Interface substitutions in a minibinder against an orphan protein from Pseudomonadota

A tryptophan, flanked by other aromatic residues and by acidic side chains, marks the binding site on this orphan protein from Pseudomonadota. The binder is an 81-residue miniprotein that meets it with helices 2 and 3. All binding outcomes here rest on the computed assessment of predicted structures, and neither structures nor outcomes are measured.

Target, possibly a single domain: MDTLVNFKSEMFKPFLPDDSQVNPGVFGAELAFWISKKLAQKGIITSYPEYEDWGWYVEYCLDDNEYRLCCGNVESSQTEWQCFLEPYAKGFFDRNKAPIELARVLLNAVREVLEETDGIDDIKWSCR

Starting binder: GVEEIYKKYRDELWELLEKDMKEKLDTKSEEELRFMLHVDKNRIYRKIHNDPELNKKEQKKIRDKLKEEFKFEKVVERLRQ

Backbone model:
């Protein structure tokens, strides 16, 4: 149901070398690395983080349904973050191939990770 | 065109990986090696992002081809040859 989370944190300041910062003001690598490690500690395996124009993502697969957990900052902020679920489309009808309901395990784990972590504030979930 | 530009960046990424990663395959952990690959890929993605001959759609196409070709296991296999 709720597939987008916004929160505040100072934990995810950029650590990558300057010449590997692709799109100025677009952050999220540190968040994606951190959350994939936390998810793995809860038994939820994702791909290694990858770059896109809008931020960073990890991939999650369940029963041939593929999802991205997308990680990024809000409006160039280094303290305001968002994560959201993006289901992959397969075949001819792109928009609705991976059911949101099957990603409940992933989204519940993300909620737990954020709620249990000191330094994460103002957690707000919504639908997108 | 776009295919020639892709081949240029592909070859440049191999040059970076040969320089940065090849001699460390036996002395660094998998986690460290994956991070080295990640950093070098993003150095190339930055050059693609700033390439005046490419629009956003073309940039994404090239990145997607590089993501598929430079999966960690393929990179390690190639560098050990």
């Amino acid at each position: 149901m709720d597939t987008l989370v916004n929160f505040k944190s100072e934990m995810f300041k950029p650590f990558l070398p300057d010449d590997s910062q692709v799109n100025p003001g677009v952050f999220g690598a540190e968040l994606a690395f951190w959350i994939s490690k936390k998810l793995a500690q809860k038994g939820i395996i994702t791909s290694y983080p990858e770059y896109e124009d809008w931020g960073w993502y990890v991939e999650y697969c369940l029963d041939d349904n593929e999802y991205r957990l997308c990680c990024g900052n809000v409006e160039s902020s280094q303290t305001e973050w968002q994560c959201f679920l993006e289901p992959y489309a397969k075949g001819f009808f792109d928009r609705n191939k991976a059911p949101i309901e099957l990603a409940r395990v992933l989204l519940n784990a993300v909620r737990e990770v954020l709620e249990e972590t000191d330094g994460i504030d103002d957690i707000k979930w919504s639908c997108r | 065109g776009v295919e020639e530009i892709y081949k240029k960046y592909r070859d440049e990424l191999w040059e970076l990986l040969e320089k940065d990663m090849k001699e460390k395959l036996d002395t660094k952990s998998e986690e460290e090696l994956r991070f080295m690959l990640h950093v070098d890929k993003n150095r190339i993605y930055r050059k693609i992002h700033n390439d005046p001959e490419l629009n956003k759609k073309e940039q994404k196409k090239i990145r997607d081809k590089l993501k598929e070709e430079f999966k960690f296991e393929k990179v390690v296999e190639r560098l050990r040859q």

Each step makes two substitutions in the baseline, the best design so far, so the outcome belongs to the pair.

Step 1 makes F35Y and R46K in helix 2. Phe35 lies against target Phe15, Leu16 and Phe33, while Arg46 hydrogen-bonds to the target backbone at Asp18 and Gln21. The result is likely a better binder, and becomes the baseline. Lys46 keeps both bonds and adds packing against Gln21, which may help; Tyr35 only grazes the target.

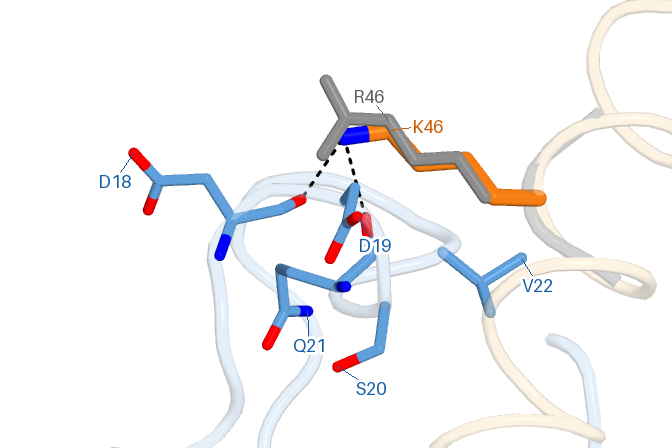
R46K near target Asp18, Gln21 and Val22, with the old side chain gray, the new one orange and target residues blue. These views use one predicted model apiece and draw its polar contacts as dashes; the text goes by what most predictions agree on, which may be fewer bonds.

Step 2 makes H38L and R78K. His38 touches target Phe33 and Tyr48; Arg78, in helix 4, has no lasting contact. With these substitutions, predicted affinity rises, and both are carried forward. Leu38 also reaches target Trp56, as does binder Asn42, while Lys78 stays unengaged. A nonpolar leucine plausibly suits this aromatic patch better than a polar histidine.

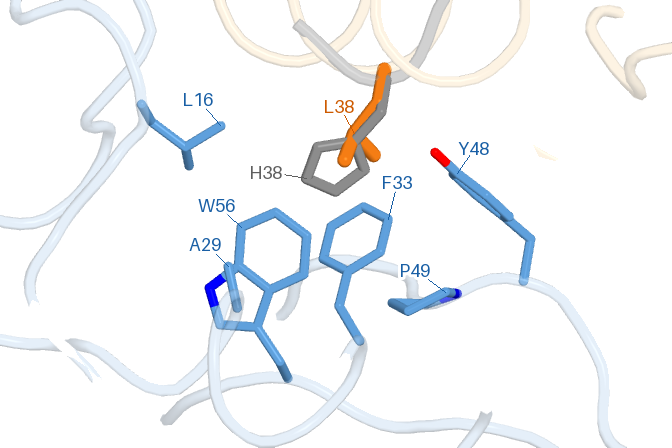
H38L among target Phe33, Tyr48 and Trp56.

Step 3 makes R34D and D64K. Arg34 rests on target Tyr48, and Asp64 sits near the like-charged target Glu52. Binding would probably be compromised, so the baseline stands. Asp34 still meets Tyr48, but Lys64 finds no partner and binder Lys60 loses its salt bridge to Glu52, perhaps outweighing any relief of repulsion.

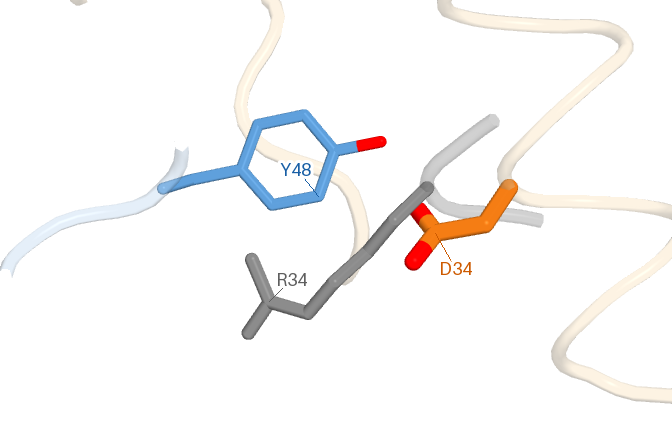
R34D beside target Tyr48.

Step 4 makes Y45I and R63E. Both original residues touch target Tyr51, and Arg63, in helix 3, pairs with target Glu52. Against the baseline, predicted binding is much weaker. Ile45 retains the Tyr51 contact, but Glu63 lies near target Asp53, suggesting that repulsion replaces attraction.

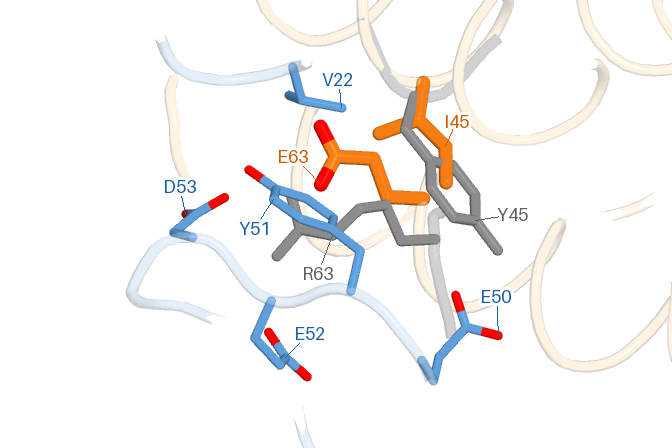
Y45I and R63E near target Tyr51, Glu52 and Asp53.

Step 5 makes Y35K and K41R. In this baseline Tyr35 hydrogen-bonds to target Phe15 and Tyr48, and Lys41 pairs with target Glu50. The mutant is expected to bind less avidly. Arg41 preserves the salt bridge, whereas Lys35 merely touches target Phe33, so losing the tyrosine seems the likelier cost.

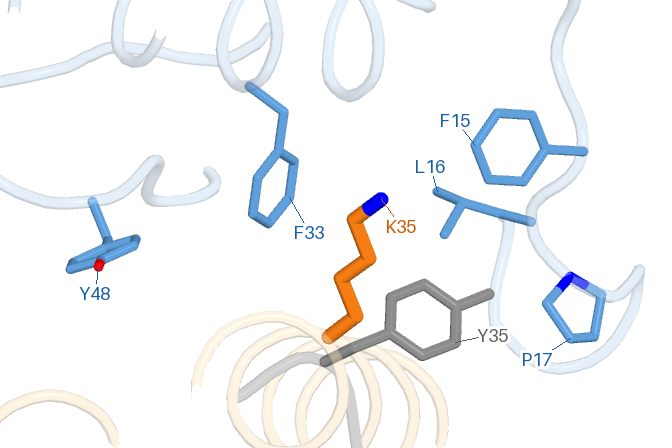
Y35K near target Phe15, Phe33 and Tyr48.

Step 6 makes V39F and N42H. Val39 rests on target Pro17, and Asn42 fits against target Ser20, Val22 and Trp56. The variant is likely a far poorer binder. It cannot be placed reliably on the target, possibly because the rings need more room than is available.

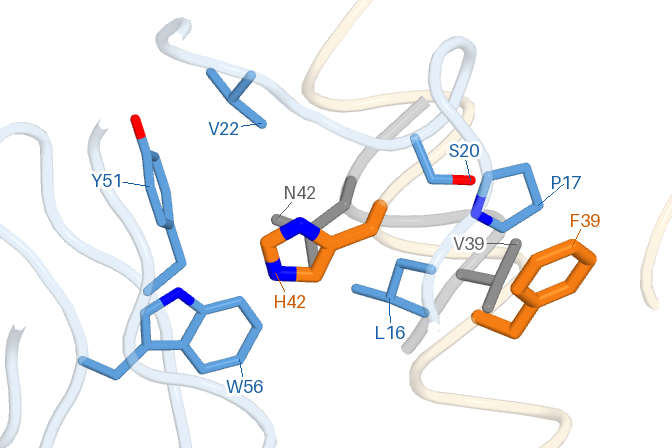
N42H and V39F with target Pro17, Ser20, Val22 and Trp56.

Step 7 makes Y35R and R63K, replacing the tyrosine bonded to target Phe15 and Tyr48 and the arginine on target Tyr51 and Glu52. Predicted affinity falls sharply. Arg35 pairs with target Glu30 and Lys63 with target Asp53, but these salt bridges apparently cannot make up for the original contacts.

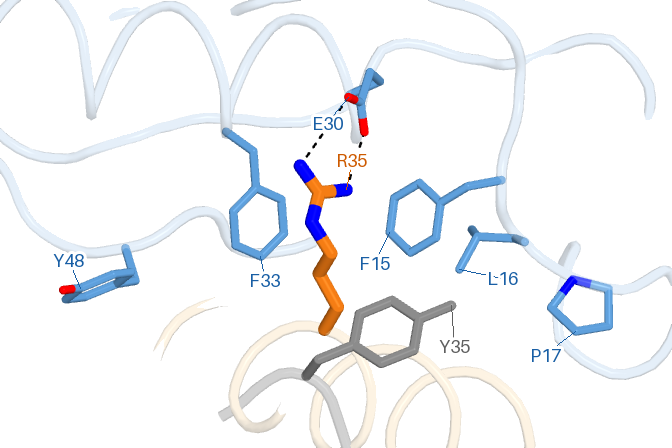
Y35R near target Phe15, Glu30 and Phe33.

Step 8 makes K41H and N42R. Lys41 pairs with target Glu50, and Asn42 touches target Ser20, Val22 and Trp56. Binding would probably be severely compromised. His41 only brushes target Tyr51, and Arg42 bonds to the Ser20 backbone but leaves Val22. The lost salt bridge and added bulk may both contribute.

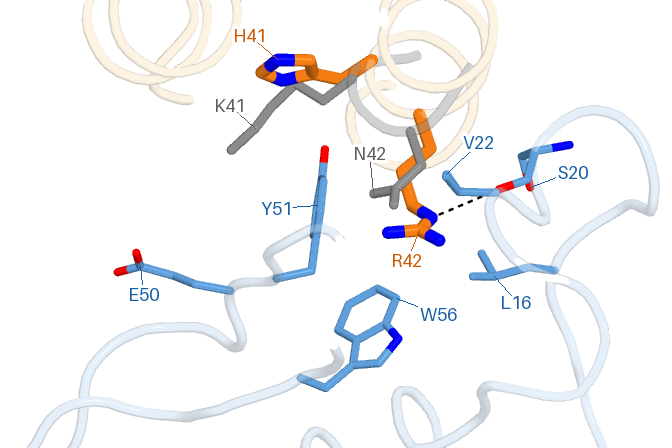
N42R and K41H near target Ser20, Glu50, Tyr51 and Trp56.

Step 9 makes R34K and R63A. Arg34 contacts target Tyr48, and Arg63 engages target Tyr51 and Glu52. Relative to the baseline, modelled binding is weaker. Lys34 keeps Tyr48 and adds target Phe33, but Ala63 has no stable contact, pointing to the missing Arg63 side chain as the probable cause.

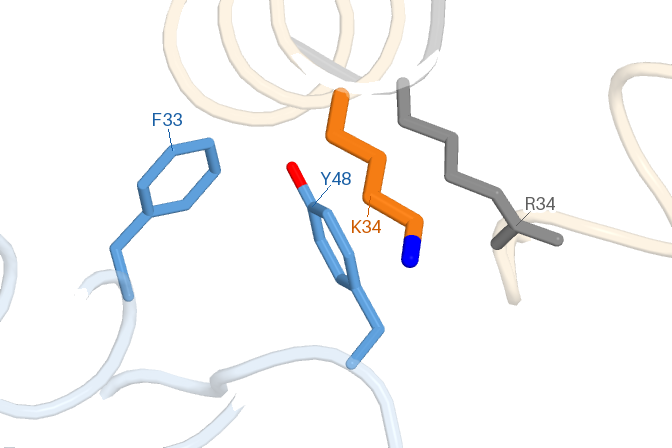
R34K beside target Phe33 and Tyr48.

Step 10 makes K60R and R63P, replacing two helix 3 residues that pair with target Glu52. The mutant is predicted to bind less avidly. Arg60 turns to target Asp53, and Pro63 makes no lasting contact. Proline, lacking a backbone amide hydrogen, may also disturb the helix.

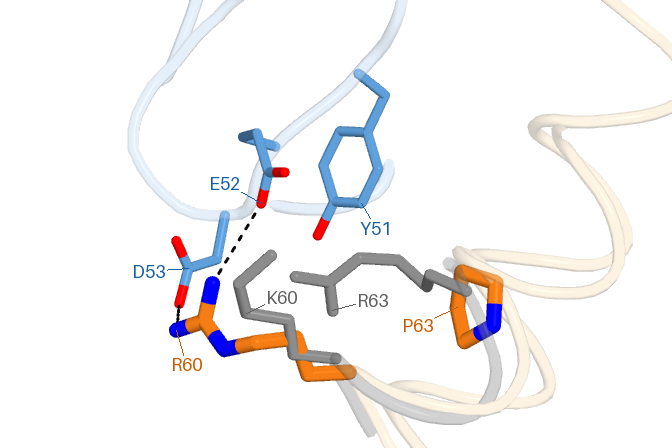
K60R and R63P near target Tyr51, Glu52 and Asp53.

Step 11 makes R34F and N42W. Arg34 lies on target Tyr48, and Asn42 on target Ser20, Val22 and Trp56. This is likely a much poorer binder. Both rings find hydrophobic partners, but the binder shifts and its Tyr35 loses both hydrogen bonds, suggesting that the bulk displaces helix 2.

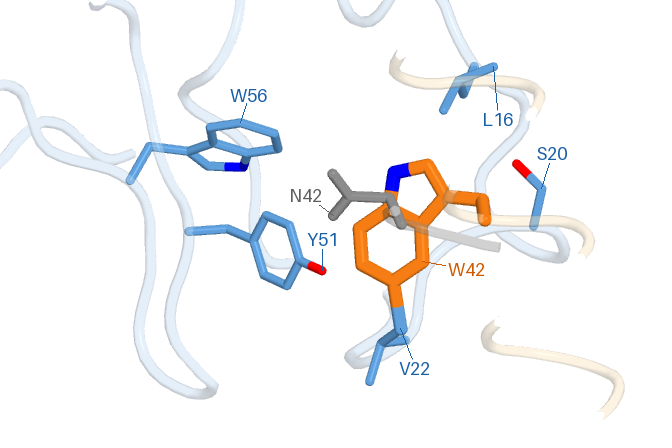
N42W among target Leu16, Val22, Tyr51 and Trp56.

Step 12 makes R43K and K67W. Arg43 pairs with target Asp19; Lys67 touches target Glu50, pairs with Glu52 and hydrogen-bonds to Tyr57 and the Tyr51 backbone. Computed affinity drops steeply, and no dependable binding geometry emerges. Tryptophan presumably cannot reproduce the lysine's polar network.

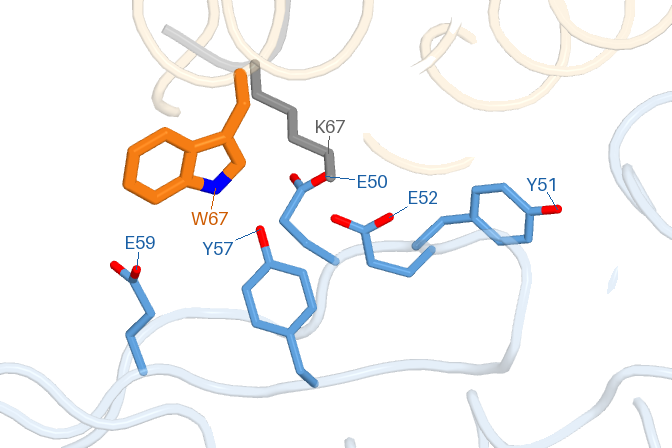
K67W with target Glu50, Tyr51, Glu52 and Tyr57.

Step 13 makes N42F and K60N. Asn42 sits against target Ser20, Val22 and Trp56, while Lys60 pairs with target Glu52 near Arg68. Binding would probably be greatly impaired. The binder's placement is uncertain, so contacts offer no explanation, though crowding at position 42 is again plausible.

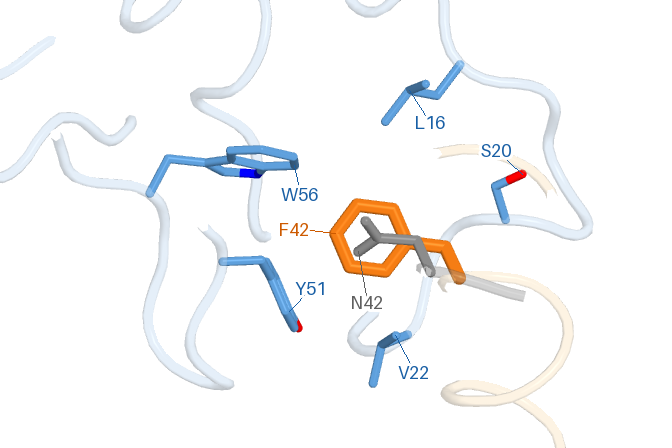
N42F with target Ser20, Val22 and Trp56.

Step 14 makes L38W and K67I. Leu38 contacts target Phe33, Tyr48 and Trp56, and Lys67 bonds to target Tyr51, Glu52 and Tyr57. Compared with the baseline, predicted binding is far weaker. Trp38 moves toward target Phe15, Leu16 and Ala29, and Ile67 touches only target Glu50. An oversized ring and the lost polar bonds could each be responsible.

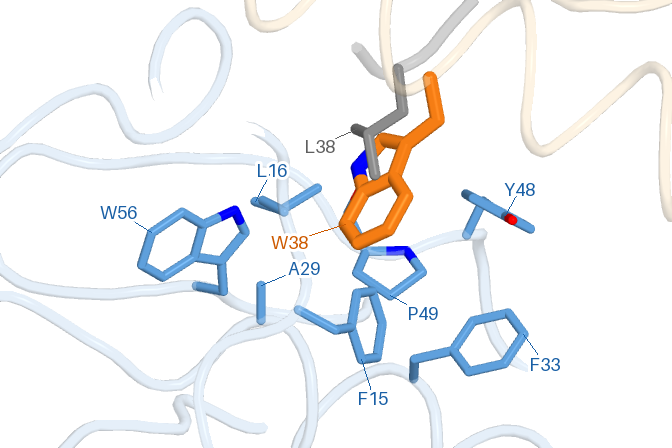
L38W among target Phe15, Phe33, Tyr48 and Trp56.

Step 15 makes V39I and K65E. Val39 touches target Pro17, and Lys65 has no steady partner. The mutant is expected to bind more avidly, and becomes the baseline. Ile39 adds packing and a backbone hydrogen bond with target Ser20, although binder Tyr35 loses its bond to target Phe15. Glu65 remains unengaged, so a closer fit of isoleucine against the loop is the simpler explanation.

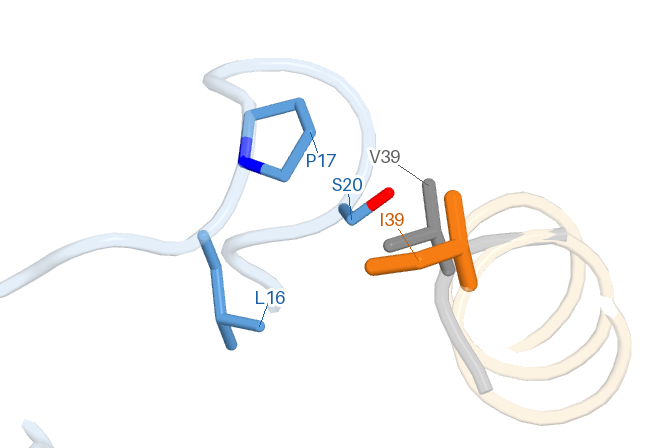
V39I beside target Leu16, Pro17 and Ser20.

Step 16 makes Y35K and R63K. Tyr35 has a backbone hydrogen bond with target Tyr48, and Arg63 now engages target Tyr51, Glu52 and Asp53. The result is likely a far poorer binder. Lys35 pairs with target Glu30, while Lys63 retains only Asp53. Arginine's broad, flat charged group may span partners that lysine cannot.

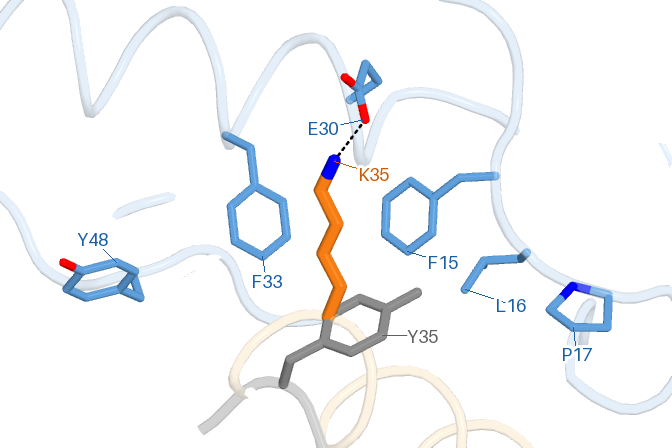
Y35K near target Phe15, Glu30, Phe33 and Tyr48.

Step 17 makes K41N and Y45W. Lys41 pairs with target Glu50, and Tyr45 lies against target Val22 and Tyr51. Predicted affinity falls heavily, and the complex is too uncertain to interpret. Loss of charge or the larger ring might be to blame.

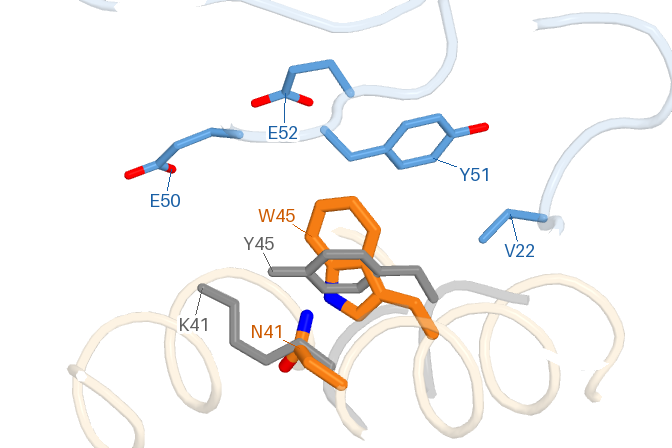
Y45W and K41N with target Val22, Glu50 and Tyr51.

Step 18 makes I39Y and N42E. Ile39 touches target Pro17 and Ser20, and Asn42 touches target Ser20, Val22 and Trp56. Binding would probably be badly compromised. No reliable arrangement is found; extra bulk and a negative charge facing an acidic target are both possible causes.

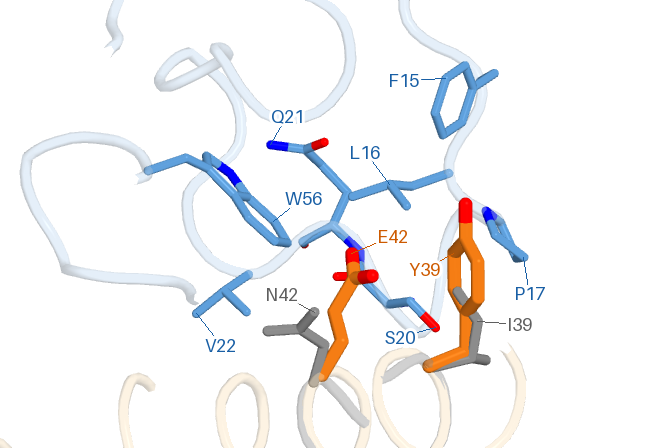
N42E and I39Y laid onto the earlier design's pose, with target Pro17, Ser20, Val22 and Trp56.

Step 19 makes Y35E and K46R. Tyr35 bonds to target Tyr48, and Lys46 to the target backbone at Asp18 and Gln21. Against the baseline, modelled binding is much weaker. Glu35 touches target Phe15, and Arg46 loses Gln21. A carboxylate probably suits the aromatic patch poorly, though the reversion at position 46 may contribute.

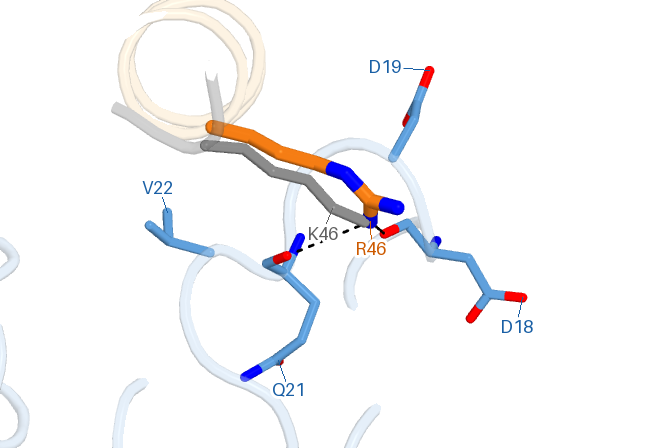
K46R near target Asp18, Asp19, Gln21 and Val22.

The best design is that of step 15, carrying F35Y, H38L, V39I, R46K, K65E and R78K. Its interface is confidently modelled, and it is predicted to bind far better than the starting binder.

Final binder: GVEEIYKKYRDELWELLEKDMKEKLDTKSEEELRYMLLIDKNRIYKKIHNDPELNKKEQKKIRDELKEEFKFEKVVEKLRQ

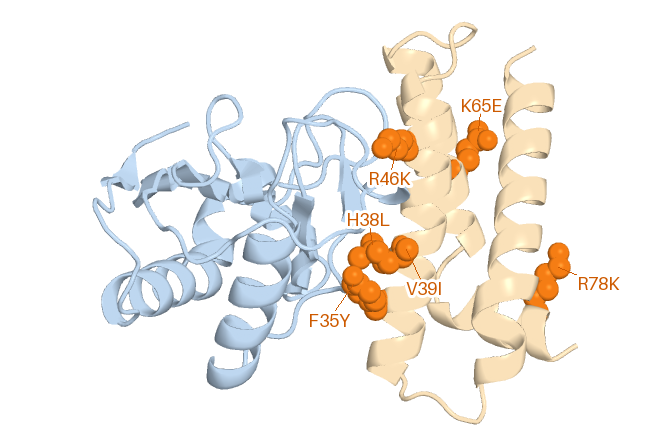
The final complex, with the target pale blue, the binder pale orange and side chains that differ from the start as orange spheres.

The predictions favor a closely fitting helix 2 against the target's aromatic patch and adjoining loop. On the binder, this means an uncharged aromatic such as Tyr35, the mid-sized aliphatic Leu38 on target Phe33, Tyr48 and Trp56, and Ile39 on target Pro17 and Ser20. A compact Asn42 sits beside target Trp56, and Tyr45 covers target Val22 and Tyr51.

Around this core they favor positive side chains: binder Lys41 for target Glu50, Arg43 for target Asp19, Lys46 for the loop backbone, and Lys60, Arg63 and Lys67 around target Glu52. Although paired substitutions leave individual effects uncertain, the predictions disfavor charge at binder position 35, large rings at 38 or 39, side chains bigger than asparagine at 42, and replacement of Arg63 or Lys67.